Scientist: The target is phosphoribosyl-ATP pyrophosphatase from Bacillota: MEDVLTELYEVVTQRHENPQEGSYTCYLFDQGLDKILKKVGEESAETIIAAKNGIKEDTVGEISDLLFHLVVMMKNEGITPDDVKAELSKRHQKSGNLKKFHQVDKNT

The starting antibody Fv is: VH: EVQLQQSGTVLARPGASVKMSCEASGYKGKLFGIHWVKQRPGQGLEWIGAIYPEEGFPSYIQKFKGKAKLTAVTSTTSVYMELSSLTNEDSAVYYCTLSFPFGEFGYWGQGTLVTVSA VL: EIVLTQSPVTLSVTPGDSVSLSCRASRDVGYSLHWFQQTSHESPRLLIKYASELQSGIPSRFSGSGSGTDFTLSINSVETEDFGMYFCQQTFYYPLTFGGGTKLEIK

Structure prediction before any mutation:
């Protein structure tokens, strides 16, 4: 995931900086933030539906579509994969500390 | 299994138009593009353009604007390419191929042969 | 538009030989370079994506390497079904472009 997310962000960045005919990603940037956000919402809903239907391959496909549009949104808003990784790492350390704290309380 | 089925061979006269089809079946997910590629004997492969059926928007490279028209039926996975004002230079095999995000062309149609003769 | 130059134009080999096919891009395309096989009267078949990733269902005798402008497709121990045309394609810039191809033929 980490290597693929960074690779996808690099391609999406090229599309953002170099408007080109034929690219769906360029089309999304040309349409603007409201279009990108609409696609994120739509793919989120499709992911929920696919998960409720219980077919793994369909759910993987919808998750992949959602992640792609999130990366487009991230680039449009100046958010990098490192920004997201840093926040998740920060929460992971806090969650680990919280678990340690709870263990002490229960044993006490 | 994803499969792309293209329409049959076309014989046409110069100046006419031809419309060919590409039908996708067995794919998963919803975000995909159908790309079209031209192959003349001895000249290799040339990308024409793409259509994203769910969005309904076609895109072409400059040299095929006005020559090719891509359309999609919103309720199916069928796309069409119409070639207009045919000349000998349009005699080729035309392939459709499918992309997902991250740009791979893992699935190709069998090709449609277009022959333009006077 | 990005020009992909493939060499050699024709490569004559005997089954069992190992070969390398070259693709050179006119500009840096990162890793967005893919390899296709086209045997007689068939549609192209994806072999390698993103310079080095073997496509599902493709034999492990095929491999790819390179980045930026210089790319190589290698076939370890050519088999009789491998003869045909090989094309590289870049997807980093639009329009998407293909190389002119290398013909792999039996000696």
């Amino acid at each position: 995931m980490e290597d693929v997310l960074t690779e996808l962000y690099e391609v999406v960045t090229q599309r953002h900086e170099n408007p080109q005919e034929g690219s769906y990603t360029c089309y999304l940037f040309d349409q603007g933030l409201d279009k990108i956000l609409k696609k994120v919402g739509e793919e989120s809903a499709e992911t929920i539906i696919a998960a409720k239907n219980g077919i793994k391959e369909d759910t993987v496909g919808e998750i992949s579509d959602l992640l792609f549009h999130l990366v487009v949104m991230m680039k449009n808003e100046g958010i990098t994969p490192d920004d997201v990784k840093a926040e998740l790492s920060k929460r992971h350390q806090k969650s680990g500390n919280l678990k340690k704290f709870h263990q002490v309380d229960k044993n006490t | 299994e994803v499969q792309l089925q293209q329409s049959g061979t076309v014989l046409a006269r110069p100046g006419a138009s031809v419309k060919m089809s590409c039908e996708a079946s067995g794919y998963k997910g919803k975000l995909f593009g159908i790309h079209w590629v031209k192959q003349r004997p001895g000249q290799g492969l040339e990308w024409i353009g793409a259509i994203y059926p769910e969005e309904g928007f076609p895109s072409y490279i400059q040299k095929f604007k006005g020559k090719a028209k891509l359309t999609a039926v919103t309720s199916t996975t069928s796309v069409y390419m119409e070639l207009s004002s045919l000349t000998n230079e349009d005699s080729a095999v035309y392939y459709c191929t499918l992309s997902f995000p991250f740009g791979e062309f893992g699935y190709w149609g069998q090709g449609t042969l277009v022959t333009v003769s006077a | 538009e990005i020009v992909l130059t493939q060499s050699p134009v024709t490569l004559s080999v005997t089954p069992g030989d190992s070969v390398s096919l070259s693709c050179r891009a006119s500009r840096d395309v990162g890793y967005s370079l893919h390899w296709f096989q086209q045997t007689s009267h068939e549609s192209p078949r994806l072999l390698i994506k993103y310079a080095s990733e073997l496509q599902s269902g493709i034999p492990s005798r095929f491999s790819g390497s390179g980045s930026g402008t210089d790319f190589t497709l290698s076939i370890n121990s050519v088999e009789t079904e491998d003869f045909g045309m090989y094309f590289c394609q870049q997807t980093f810039y639009y329009p998407l472009t293909f190389g002119g191809g290398t013909k792999l033929e039996i000696k």

Where does it sit?

Colleague: Against several helices and the loop around Gly22, with a hydrophobic patch at Tyr24 and Phe68 and an acidic one around Glu46. Binder residues are marked heavy or light, all others are the target's, and numbering is sequential along each chain. Every structure and binding effect here is computed, not measured.

Scientist: Heavy Phe57 rests on Tyr24 and Tyr27, and light Phe92 on Gln14. How does binding shift with heavy F57Y + light F92Y?

Colleague: Upward, by prediction, so this becomes the parent sequence. Heavy Tyr57 hydrogen-bonds to the Gly22 backbone, while light Tyr92 stays against Gln14. The new bond may help, but the mutations arrive together.

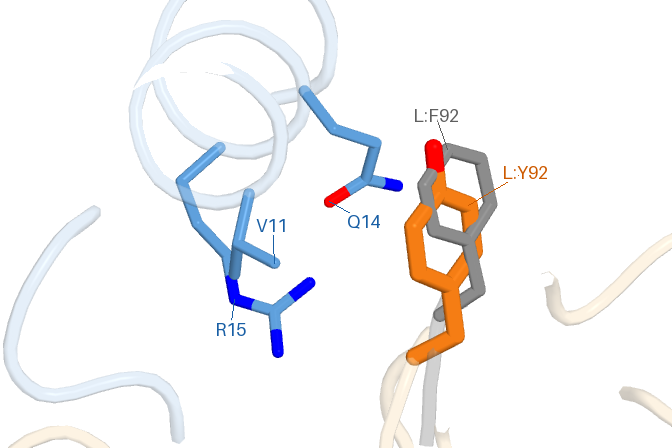
Light F92Y near Val11, Gln14 and Arg15, with the old side chain gray, the new orange and the target blue. Each close-up shows one of several predicted models, with close polar atoms joined by dashes; the text follows the consensus of the predictions, so the two can differ.

Scientist: Light Tyr92 contacts Gln14 and Arg15, and light Tyr93 grazes both and Gln20. How would you label light Y92F + Y93A?

Colleague: Strongly detrimental in the prediction. No reliable pose emerges. The starting design accommodates light Phe92, so I suspect the alanine, which may leave CDR-L3 unsupported.

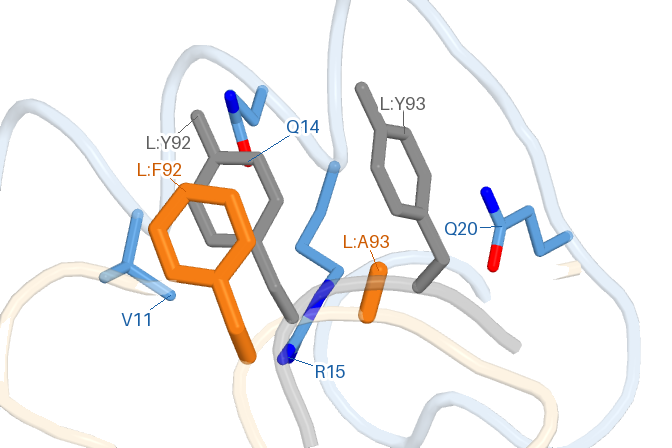
Light Y92F + Y93A near Val11, Gln14, Arg15 and Gln20.

Scientist: Heavy Ser59 hydrogen-bonds to Gly22, and heavy Gly103 has no steady contact. Is heavy S59G + G103D predicted to bind better?

Colleague: Yes, and it becomes the parent sequence. Neither new residue makes firm contact, but heavy Tyr57 settles onto Gly22 and the heavy Tyr60 backbone bonds to Glu21. Glycine may let the target's loop come closer.

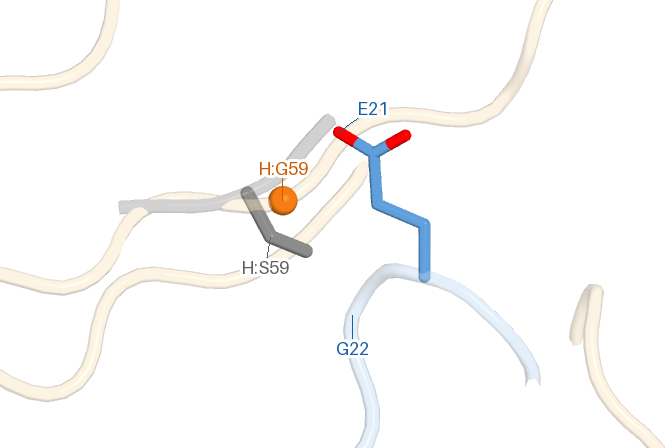
Heavy S59G beside Glu21 and Gly22.

Scientist: Heavy Gly59 skims Glu21 and Gly22, and light Tyr92 leans on Gln14. What does heavy G59S + light Y92F do to affinity?

Colleague: Predicted affinity decreases. Light Phe92 keeps Gln14 and serine regains its Gly22 bond, but those new heavy Tyr57 and Tyr60 contacts disappear, perhaps a poor trade.

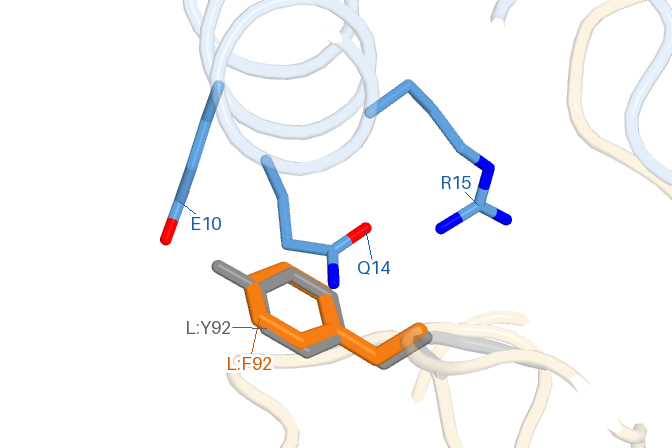
Light Y92F near Glu10, Gln14 and Arg15.

Scientist: Heavy Ala50 brushes Gly22, while heavy Tyr57 bonds to it and touches Tyr27. Which way does heavy A50N + Y57H push binding?

Colleague: Downward, in the model. Asparagine bonds to Gly22, but histidine keeps only Tyr27, and heavy Tyr52 loses its Gly22 bond. The tyrosines seem to hold this loop better.

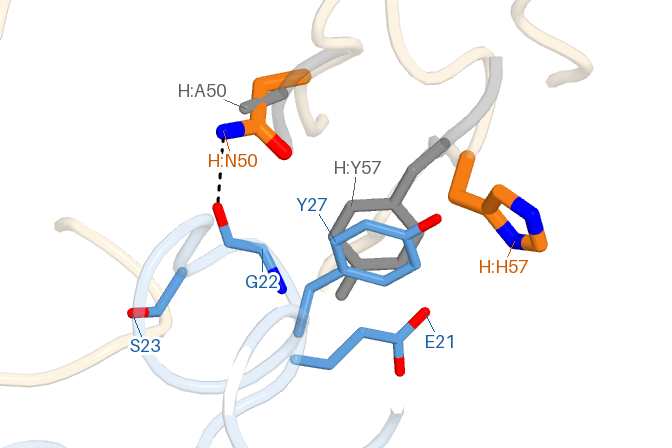
Heavy A50N + Y57H near Glu21, Gly22, Ser23 and Tyr27.

Scientist: Heavy Lys30 has no steady partner in the parent sequence, and light Tyr92 lies against Gln14. Is heavy K30R + light Y92W tighter or looser?

Colleague: Predicted tighter, and both mutations carry forward. Arginine forms salt bridges with Glu43, Glu46 and Glu62, and tryptophan extends to Val11. A broad guanidinium suits clustered acids and a larger ring covers more hydrophobic surface, so either could contribute.

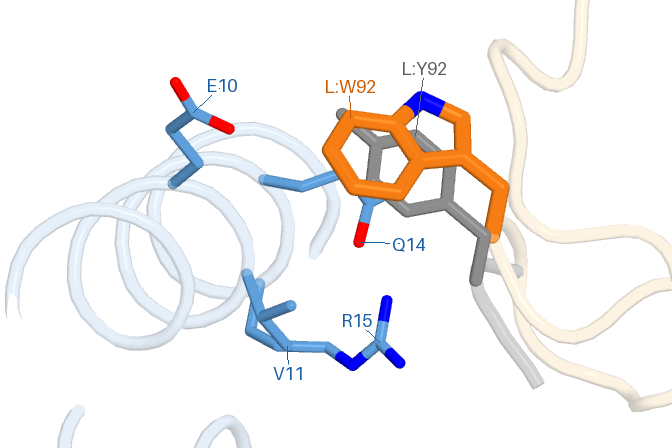
Light Y92W near Glu10, Val11, Gln14 and Arg15.

Scientist: Heavy Tyr52 bonds to Gly22 and lines Ser23 and Tyr24, while heavy Gly59 skims the loop. Does heavy Y52F + G59S shift binding?

Colleague: Sharply downward, by prediction. Phenylalanine retains only Tyr24, and serine presses against Glu21 and Gly22. The missing hydroxyl and the crowding may both loosen the grip.

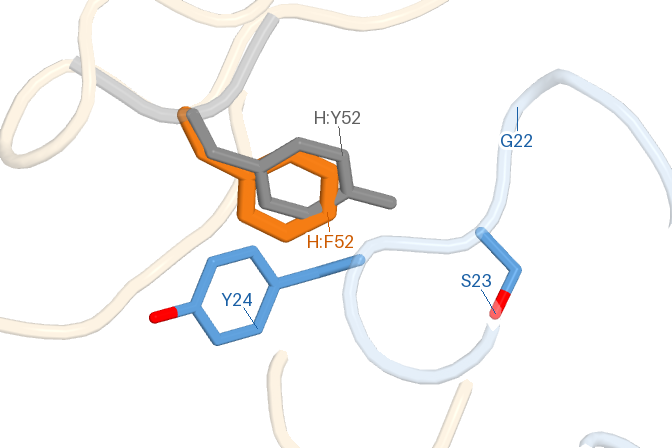
Heavy Y52F near Gly22, Ser23 and Tyr24.

Scientist: Heavy Pro58 and Gly59 both graze Glu21. Is heavy P58K + G59S beneficial, detrimental or neutral?

Colleague: Detrimental, as modelled. Lysine finds no steady partner, and serine bonds to Gly22 while heavy Tyr52 lets go of it. Losing proline may also reshape CDR-H2.

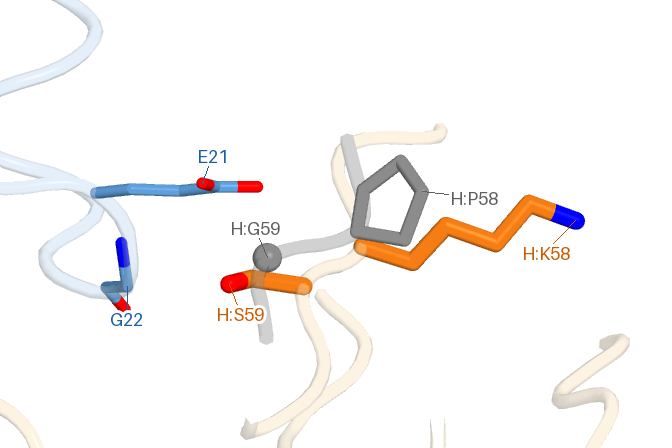
Heavy P58K + G59S beside Glu21 and Gly22.

Scientist: Light Tyr93 now rests on Asn18, and heavy Gly59 lies by Gly22. Is heavy G59S + light Y93W the better binder?

Colleague: No, it is predicted far worse. Tryptophan keeps Asn18 and serine touches Gly22, but heavy Tyr52 again loses its bond, which may explain part of the drop.

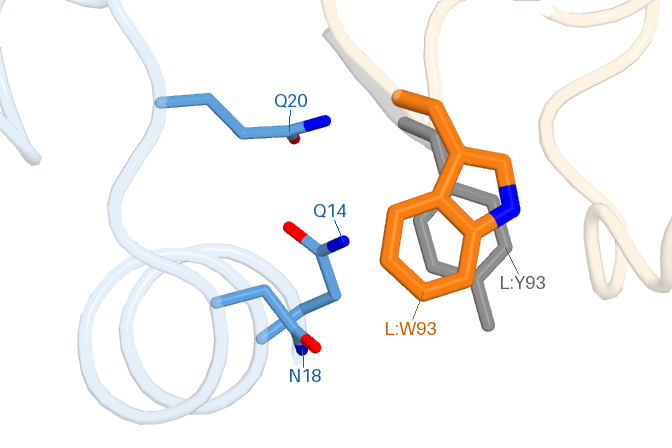
Light Y93W near Gln14, Asn18 and Gln20.

Scientist: Heavy Leu31 nestles against Tyr24, Asp65 and Phe68, and light Tyr93 against Asn18. How does heavy L31D + light Y93W affect affinity?

Colleague: Computed affinity falls. Aspartate pairs with Lys39 but sits near Glu43 and gives up the aromatic contacts, while tryptophan only brushes Gln14 and Asn18. The salt bridge probably cannot repay the lost packing.

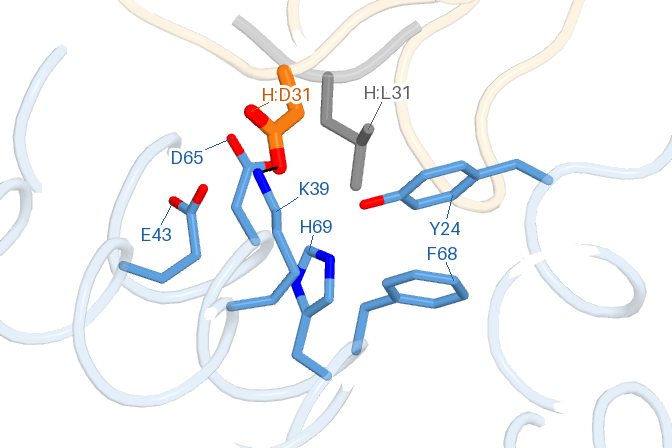
Heavy L31D among Tyr24, Lys39, Glu43, Asp65 and Phe68.

Scientist: With heavy Leu31 on that patch and heavy Gly59 by the loop, where does heavy L31D + G59S push binding?

Colleague: Far downward, the model says. Aspartate bonds to Tyr24 and Lys39 but leaves Phe68, and serine bonds to Gly22. Serine accompanies a larger drop than light Trp93 does with this aspartate, suggesting it is the costlier partner.

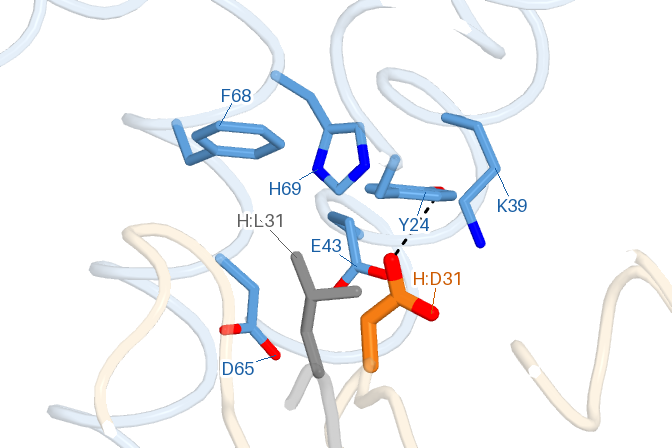
Heavy L31D near Tyr24, Lys39, Glu43 and Phe68.

Scientist: Heavy Asp103 pairs with Arg15 in the current parent sequence, and heavy Leu31 touches Phe68. Is heavy L31F + D103H tighter or looser?

Colleague: Looser, by prediction. Phenylalanine meets Tyr24, Lys39 and His69 but misses Phe68, and histidine hardly reaches Arg15. Either loss could be responsible.

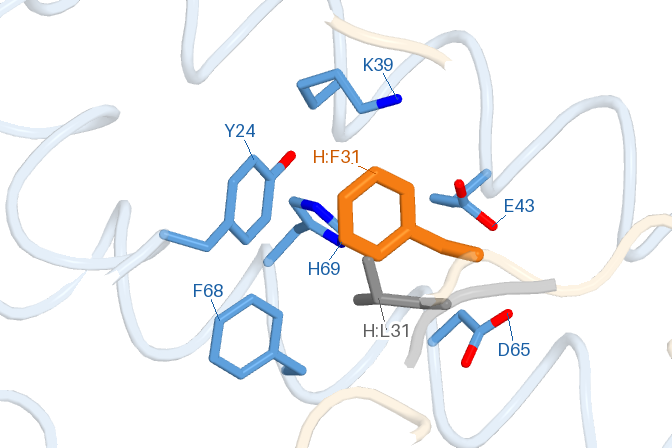
Heavy L31F near Tyr24, Lys39, Phe68 and His69.

Scientist: Heavy Leu31 and Phe100 share Tyr24 and Phe68. How does binding move with heavy L31D + F100Y?

Colleague: It is expected to shift downward. Tyrosine hydrogen-bonds to Tyr24 and Glu43, and aspartate reaches Lys39 but approaches Glu42 and Glu43. Both leave Phe68, so added polarity seems a poor exchange.

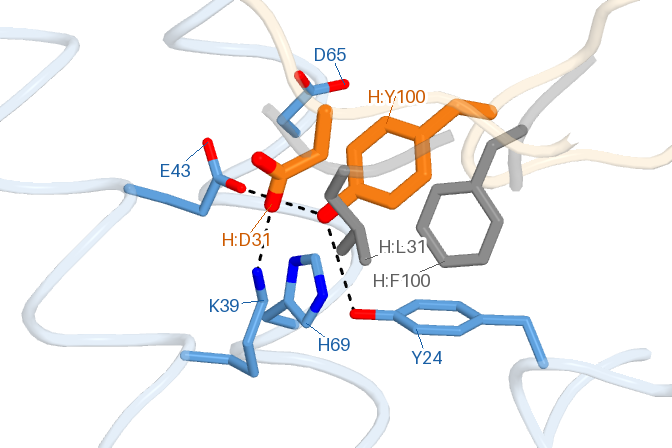
Heavy L31D + F100Y near Tyr24, Lys39, Glu43 and Asp65, with the old binder laid onto the new pose.

Scientist: Heavy Tyr52 holds Gly22 through Tyr24, with heavy Gly59 alongside the loop. Which label fits heavy Y52T + G59L?

Colleague: Severely detrimental, as computed. The model cannot place the binder with confidence. Threonine probably lacks the reach, and leucine may obstruct the loop.

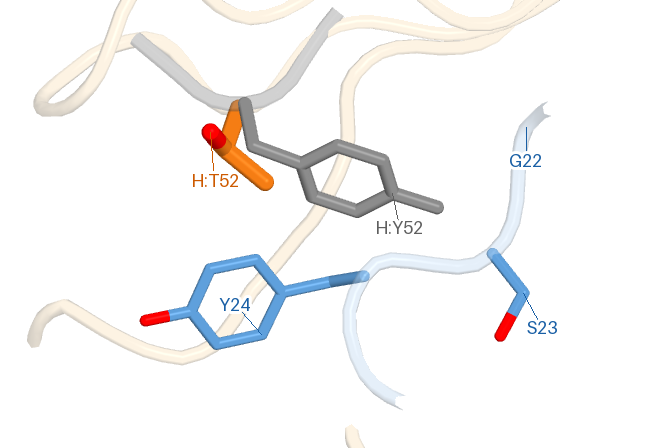
Heavy Y52T near Gly22, Ser23 and Tyr24, with the variant laid onto the earlier design's pose.

Scientist: Light Trp92 covers Val11 and Gln14, and light Tyr93 touches Asn18. Does light W92L + Y93S bind better?

Colleague: No, it is predicted much worse. Leucine keeps Gln14 and the backbone bonds but loses Val11, while serine exchanges Asn18 for a bond to Gln20. Aromatic bulk appears to matter here.

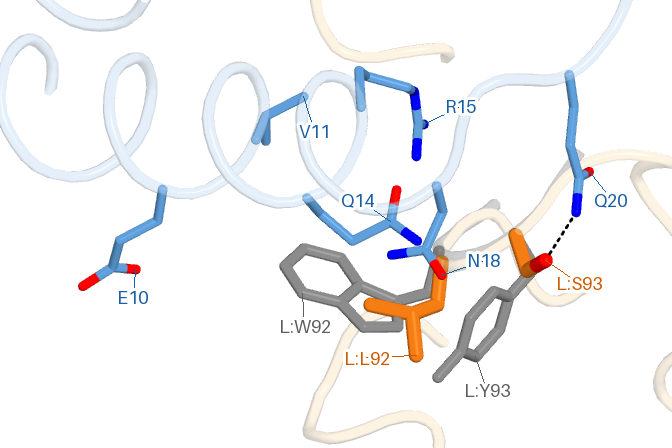
Light W92L + Y93S near Val11, Gln14, Asn18 and Gln20.

Scientist: Heavy Glu55 forms salt bridges with Lys35 and Lys39, and heavy Phe100 contacts Tyr24 and Phe68. What happens to affinity with heavy E55I + F100T?

Colleague: Modelled affinity decreases. Isoleucine touches Tyr24 and Tyr27 but cannot pair with lysines, threonine makes no steady contact, and heavy Leu31 slips off its patch. Both charge pairing and packing likely suffer.

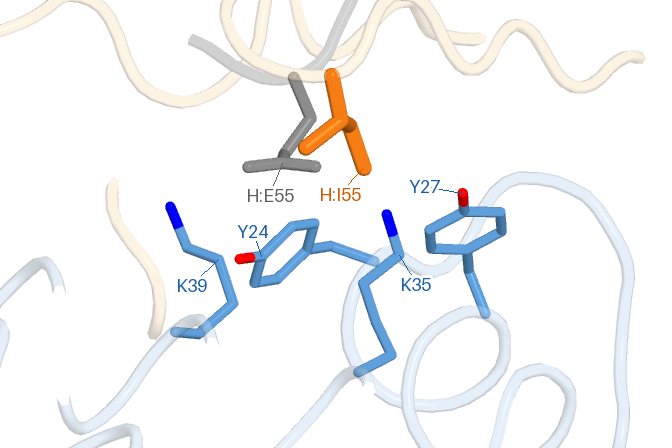
Heavy E55I near Tyr24, Tyr27, Lys35 and Lys39.

Scientist: Heavy Leu31 sits on Tyr24 and Phe68, and heavy Glu54 just brushes Lys39. In which direction does heavy L31E + E54R push binding?

Colleague: Predicted binding stays about level. Glutamate pairs with Lys39 and, perhaps because it is longer than aspartate, also lies against Tyr24 and His69. Yet it nears Glu43, and arginine nears Lys39, so the contacts don't fully explain the tie. The parent sequence stays.

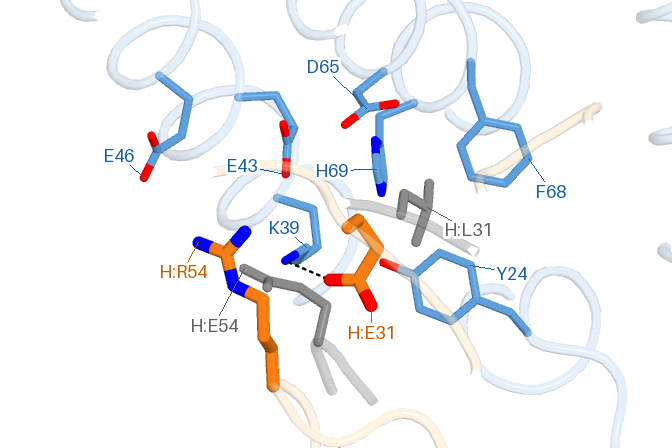
Heavy L31E + E54R near Tyr24, Lys39, Glu43 and His69.

Scientist: Heavy Arg30 engages Glu43, Glu46 and Glu62, and heavy Gly59 skims Gly22. Is heavy R30W + G59S tighter or looser?

Colleague: Much looser, in the prediction. Tryptophan only grazes Gly61, Glu62 and Asp65. Serine bonds to Gly22, but heavy Tyr57 and Tyr60 lose loop contacts. The missing salt bridges probably compound that.

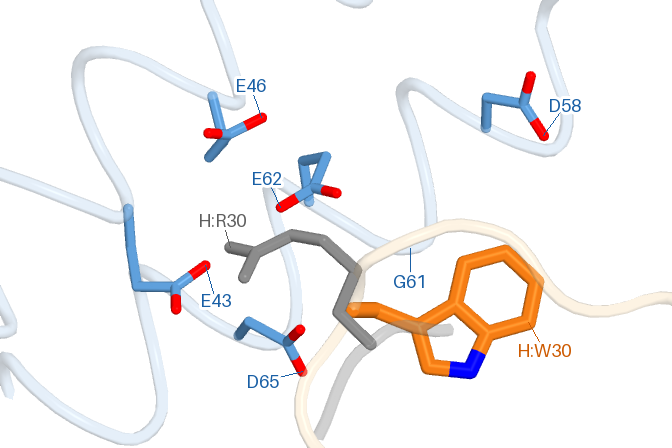
Heavy R30W near Glu43, Glu46, Glu62 and Asp65.

Scientist: Which design comes out best?

Colleague: The one carrying heavy K30R + F57Y + S59G + G103D and light F92W, predicted to bind far better than the start, with a confidently modelled interface: VH: EVQLQQSGTVLARPGASVKMSCEASGYKGRLFGIHWVKQRPGQGLEWIGAIYPEEGYPGYIQKFKGKAKLTAVTSTTSVYMELSSLTNEDSAVYYCTLSFPFDEFGYWGQGTLVTVSA VL: EIVLTQSPVTLSVTPGDSVSLSCRASRDVGYSLHWFQQTSHESPRLLIKYASELQSGIPSRFSGSGSGTDFTLSINSVETEDFGMYFCQQTWYYPLTFGGGTKLEIK

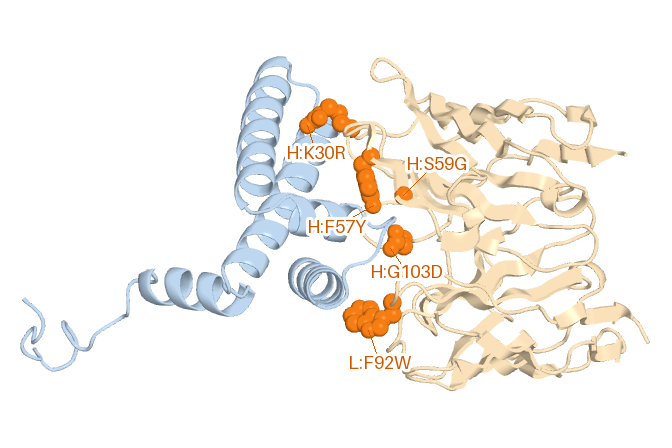
The whole final complex, target pale blue and binder pale orange, with side chains that differ from the start as orange spheres.

Scientist: So what does this target want?

Colleague: The predictions favor matched charges: heavy Arg30 at the glutamate cluster, heavy Glu55 at Lys35 and Lys39, and heavy Asp103 at Arg15. They favor hydrophobic heavy Leu31, Phe100, Pro101 and Phe102 across Tyr24, Phe68 and the first helix, with light Trp92 over Val11 and light Tyr93 and Tyr94 along the loop. The exposed Gly22 backbone suits the hydroxyls of heavy Tyr52 and Tyr57, with heavy Gly59 leaving room.

They disfavor serine or leucine at heavy 59, aspartate at heavy 31, removing those hydroxyls and shrinking the light-chain aromatics. Because the mutations come in pairs, each single-position preference remains an inference.